Client: The target is a polymerase nucleotidyl transferase domain-containing protein from Selenomonadaceae, possibly just one domain: MATWGTFAKPYQNITRIFPTQQADVGRMIDVCRDNPNIKKIVIFGSSVTPLCNPWSDIDIYFEMLEPPKRYPSIGSHTAVFDKWDNFSVDEALKREIDETGVTVYERQEKEIA

The starting minibinder has 65 residues: MNEYEKVVFENADYIARQMIKKIRKLGLSKKEAYELMNKLVKLYRKYFPKEISEKIEKEMEKALQ

Where do they meet?

Consultant: Mostly on target loops. Binder helix 1 runs past target W4, P50, L51 and W55, while helix 2 and the following loop cover target P54, W55, F7 and F18 through T20. All structures and outcomes here are computed, not measured. Residues are the binder's unless I say target.

Client: What does V7L+I23Q do?

Consultant: Predicted affinity is about unchanged, so the baseline stays. L7 still rests on target P50, and Q23 on target W55. L40 loses touch with target P54 at no evident cost.

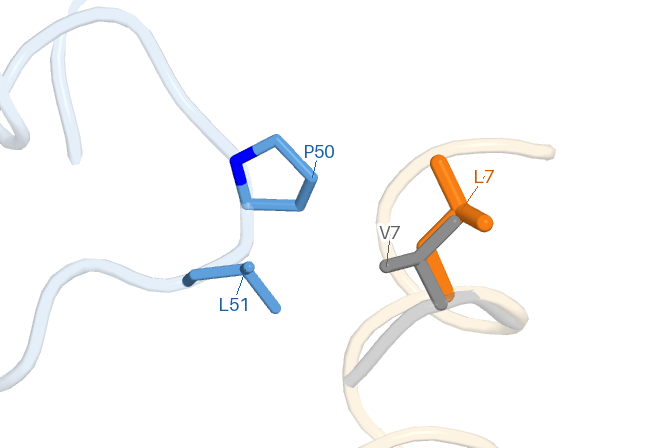
V7L beside target P50 and L51, with the old side chain gray, the new one orange and target residues blue. Each close-up shows one of several predicted models, with close polar atoms joined by dashes; some don't hold up in repeat predictions, and the text doesn't count them.

Client: And K22H+L40I?

Consultant: Predicted affinity falls sharply. H22 stays against target W55 but loses lysine's hydrogen bond to its backbone. I40 keeps target W55 and loses target P54, while M19 gains target W55. Histidine may be too short for that bond, though branched isoleucine could also fit badly.

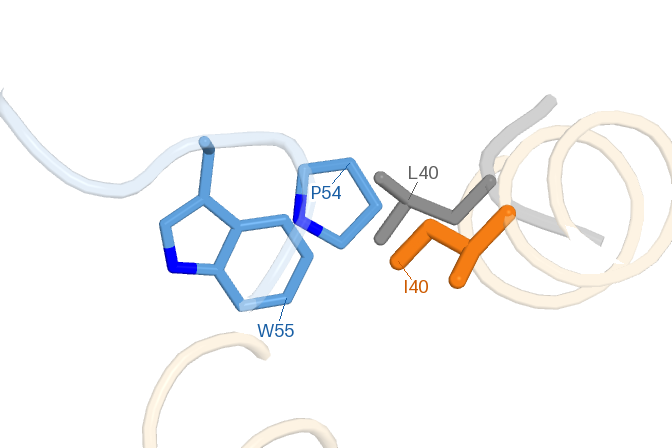
L40I beside target P54 and W55.

Client: What about Y4R+F48V?

Consultant: This mutant is a far poorer predicted binder, with no reliable placement. In the baseline, Y4 lies against target A2, T3, W4 and P50, and F48 against target W4, F18 and P19. Removing both rings plausibly strips away too much nonpolar surface.

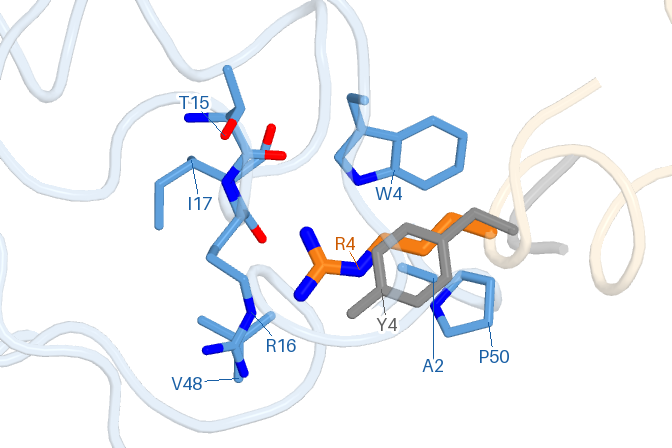
Y4R laid onto the earlier design's pose, near target A2, W4, R16 and P50.

Client: How does L40P+L43A fare?

Consultant: Predicted affinity rises, and this becomes the baseline. Both smaller residues keep target P54, and P40 also keeps target W55. M19 now reaches target W55, while Y44 gains target F18 and a hydrogen bond to the target C52 backbone. Proline usually strains a helix, but less bulk or a local bend may let neighbors settle closer.

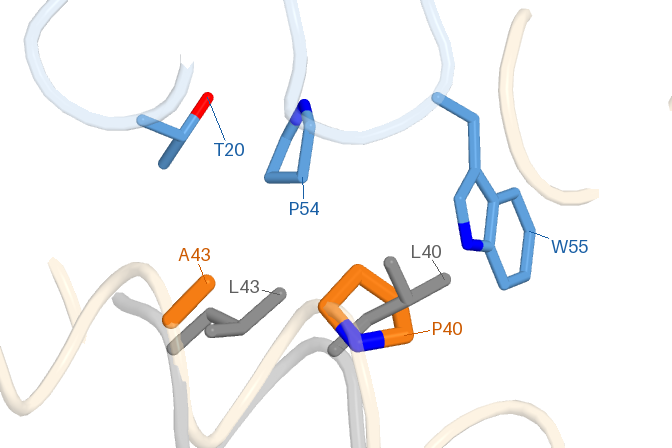
L40P+L43A near target T20, P54 and W55.

Client: From there, Y4M+P40N?

Consultant: Predicted affinity decreases. M4 keeps tyrosine's partners, but N40 holds only target W55, losing target P54. M19 leaves target W55, and Y44's hydrogen bond disappears. Polar asparagine may be ill suited beside those target rings.

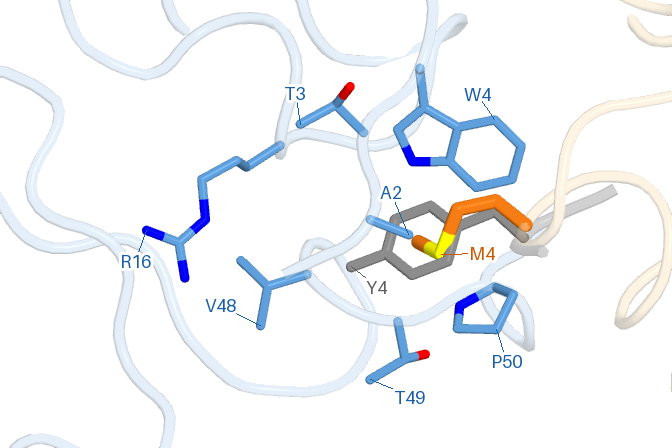
Y4M near target A2, T3, W4 and P50.

Client: What happens with E5Y+N38Q?

Consultant: It is a better predicted binder and the new baseline. E5 only grazed target W4, whereas Y5 lies against it. Position 38 makes no lasting target contact either way. Aromatic packing on tryptophan is the likelier explanation, although neither mutation is tested alone.

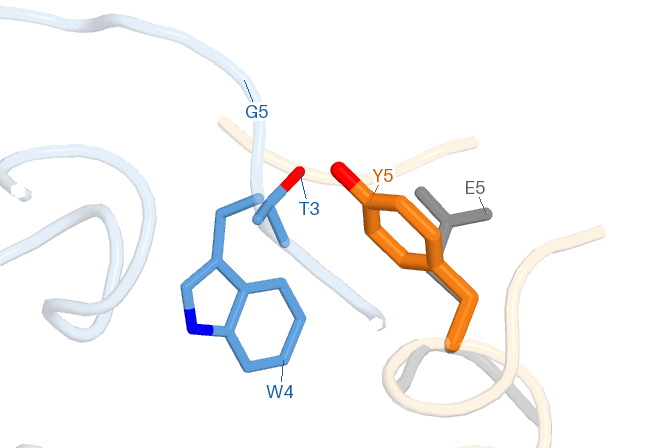
E5Y beside target T3, W4 and G5.

Client: And Y14I+I15H?

Consultant: The pair is expected to reduce affinity greatly. Position 14 loses its faint touch on target L51, H15 still meets that leucine, and Y44 loses target F18. Polar histidine may match a greasy side chain less well than isoleucine does.

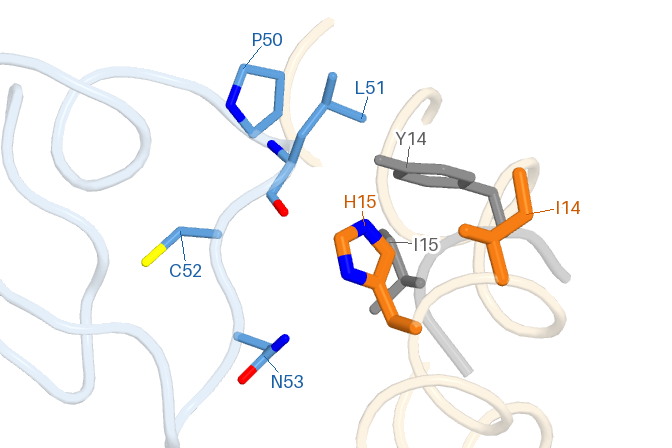
Y14I+I15H near target P50, L51, C52 and N53.

Client: What does M19F+K22I give?

Consultant: Predicted affinity falls. F19 adds target P54 to methionine's contacts, while P40 loses it. I22 touches target W55 but cannot make lysine's hydrogen bond. New contacts from Y5 to the target G5 backbone and V7 to target L51 don't compensate. Both K22 replacements lose that bond in poorer mutants, which suggests it matters.

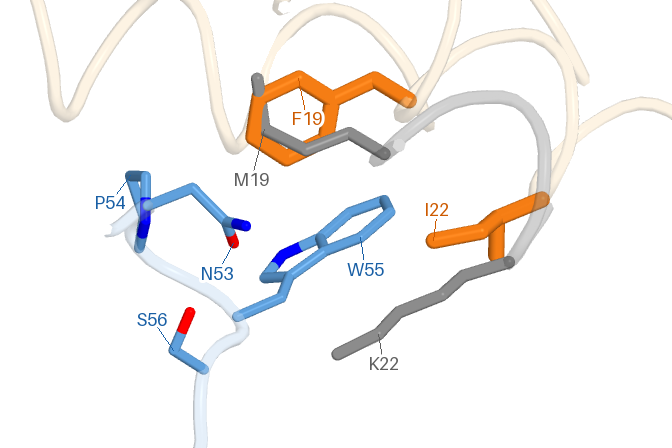
M19F+K22I near target N53, P54, W55 and S56.

Client: How about V7A+P40L?

Consultant: Predicted affinity holds roughly level, and the baseline stands. A7 keeps target P50, and L40 keeps target W55 but not target P54. Y4 loses target P50 and M19 loses target W55, while L26 gains that tryptophan and Y5 bonds to the target G5 backbone. Proline itself seems dispensable at 40.

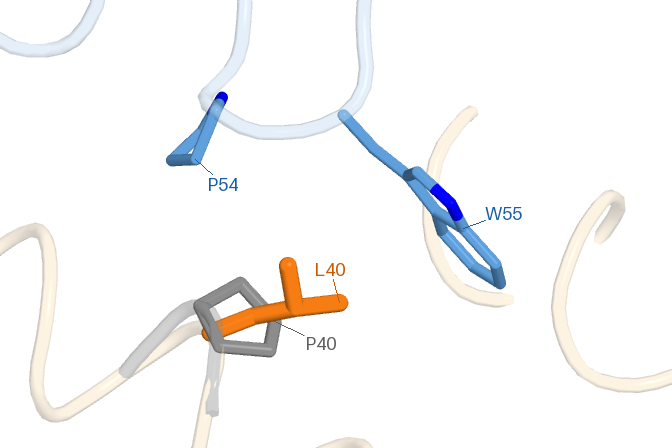
P40L beside target P54 and W55.

Client: And I15V+Y47N?

Consultant: Predicted affinity decreases steeply. V15 still meets target L51, and N47 retains target F7 and P19 but loses target T20. V8 slips off target W4, while V7 gains target L51. Both replacements are smaller, so thinner coverage of either patch could be responsible.

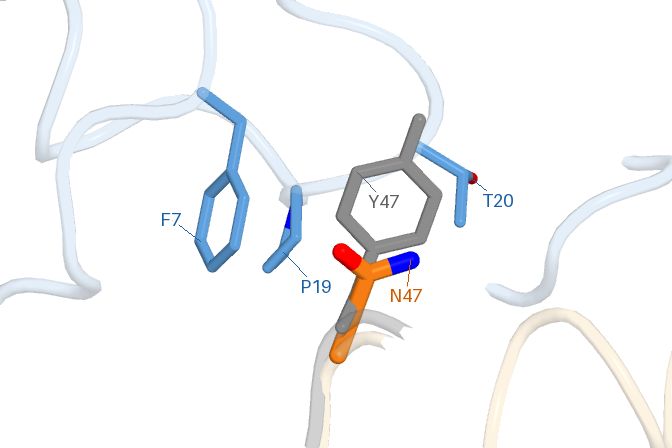
Y47N beside target F7, P19 and T20.

Client: What comes of Y4M+Y14R?

Consultant: Predicted affinity is much the same, so neither mutation is kept. M4 retains target A2, W4 and P50, dropping target T3. R14, like tyrosine, only brushes target L51. Tolerance of Y4M here points toward P40N as the earlier liability.

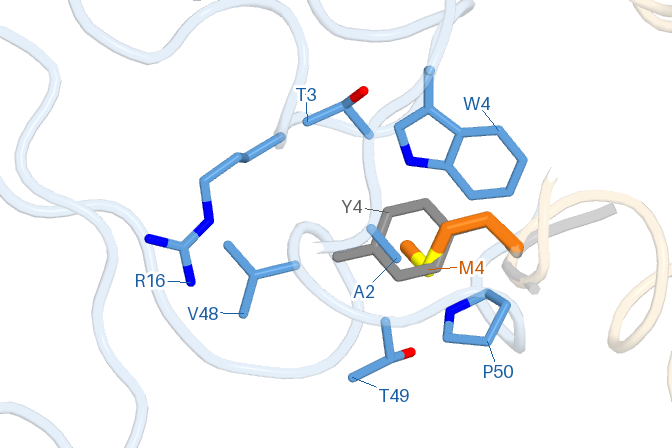
Y4M among target A2, T3, W4 and P50.

Client: What about Y5M+N11L?

Consultant: That is a much poorer predicted binder, and its position on the target is uncertain. It replaces the ring against target W4 and the asparagine against target L51. Earlier designs dock without tyrosine at 5, so N11L is the stronger suspect.

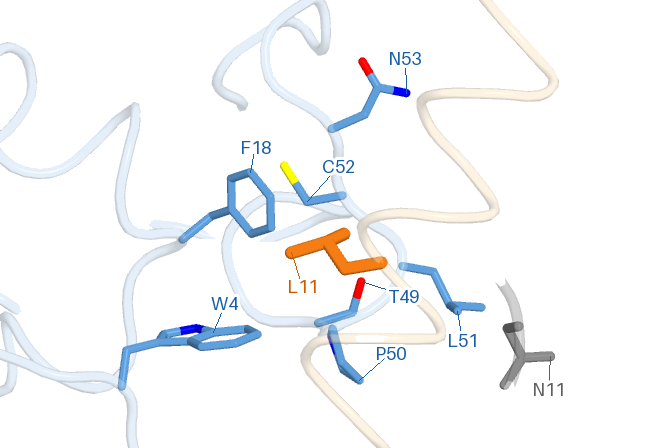
N11L laid onto the earlier design's pose, near target P50, L51 and C52.

Client: And Y4S+K39E?

Consultant: Predicted affinity increases, and both mutations join the baseline. S4 gives up tyrosine's broad packing, keeping target W4 and forming a hydrogen bond to the target T3 backbone. E39 grazes target W55, where K39 had no consistent contact. A small hydrogen-bonding residue may suit the target's N-terminal loop, but the charge reversal could contribute.

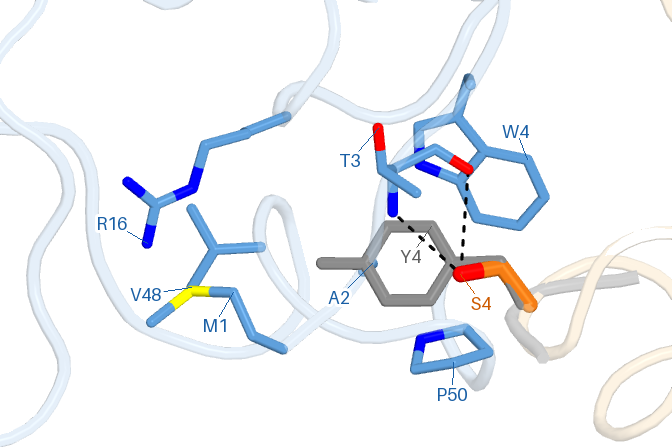
Y4S near target A2, T3, W4 and P50.

Client: How does M19Q+Y47L do?

Consultant: It is expected to reduce affinity. Q19 keeps target N53 and W55, and L47 keeps target F7, P19 and T20, so their own contacts don't explain it. Y44 loses its bond to target C52, perhaps reflecting a subtle shift.

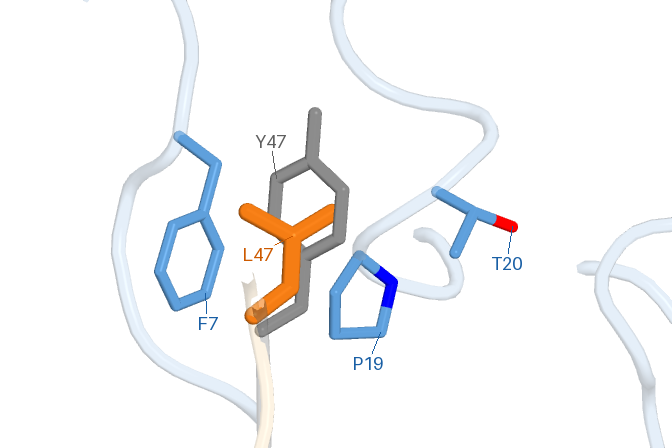
Y47L beside target F7, P19 and T20.

Client: What does N2S+N11V do?

Consultant: Predicted affinity falls a long way, and no dependable complex emerges. In the baseline, N2 bonds to the target T3 backbone and N11 touches target L51. Both mutants with a nonpolar residue at 11 lose their placement, hinting that asparagine matters, though its contact doesn't show why.

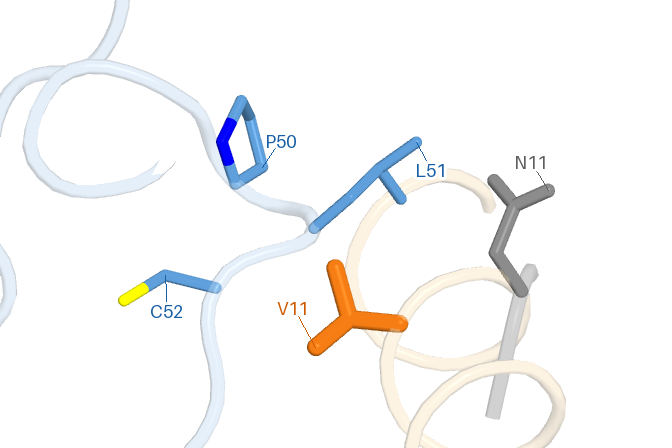
N11V laid onto the earlier design's pose, near target P50, L51 and C52.

Client: And Y14G+Y44L?

Consultant: Predicted affinity decreases greatly. L44 merely skims target P54, losing tyrosine's contact with target F18 and its bond to target C52. G14 and I15 both lose touch with target L51. Leucine lacks the ring and hydroxyl, and glycine may loosen helix 1, so either could be responsible.

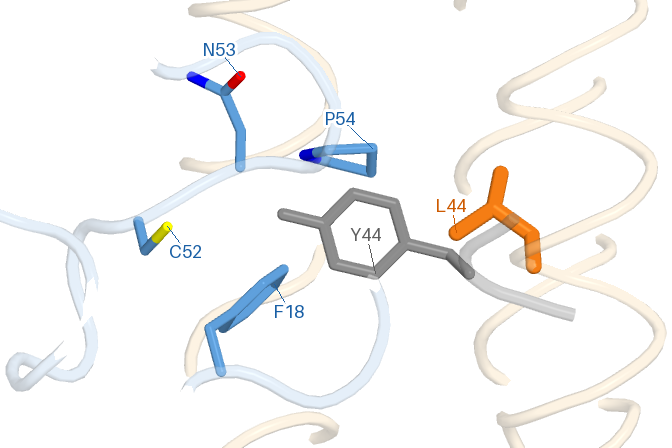
Y44L near target F18, C52, N53 and P54.

Client: Which design comes out best?

Consultant: The one carrying Y4S+E5Y+N38Q+K39E+L40P+L43A, a far better predicted binder than the start, with a confidently modelled interface: MNESYKVVFENADYIARQMIKKIRKLGLSKKEAYELMQEPVKAYRKYFPKEISEKIEKEMEKALQ

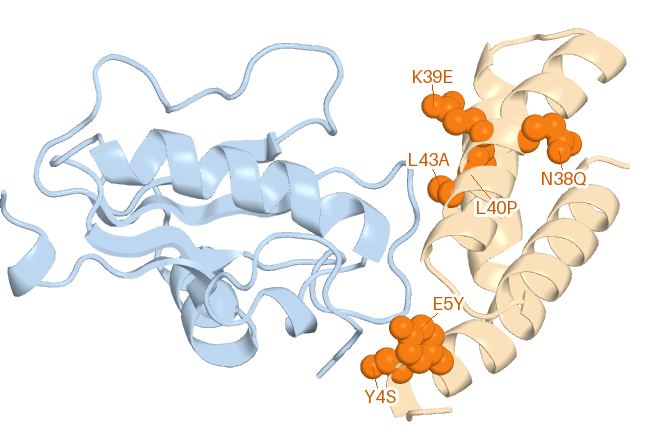
The whole final complex, target pale blue and binder pale orange, with side chains that differ from the start as orange spheres.

Client: So what does this target want?

Consultant: The predictions favor nonpolar cover for its exposed loop residues, anchored by hydrogen bonds to its backbone. Because the mutations come in pairs, individual preferences remain inferences.

For packing, they favor aromatic Y5 and F48 around target W4, Y47 over target F7, P19 and T20, I15 on target L51, and M19 on target N53 and W55. For backbone bonds, they favor N2 and S4 at target T3, K22 at target W55, and Y44 at target C52. Compact P40 and A43 suit target P54, although leucine at 40 appears acceptable. Positions 7 and 23 look tolerant.

The predictions argue against nonpolar replacements for N11, asparagine at 40, smaller or polar residues at 15, and giving up K22 or the rings at 44, 47 and 48.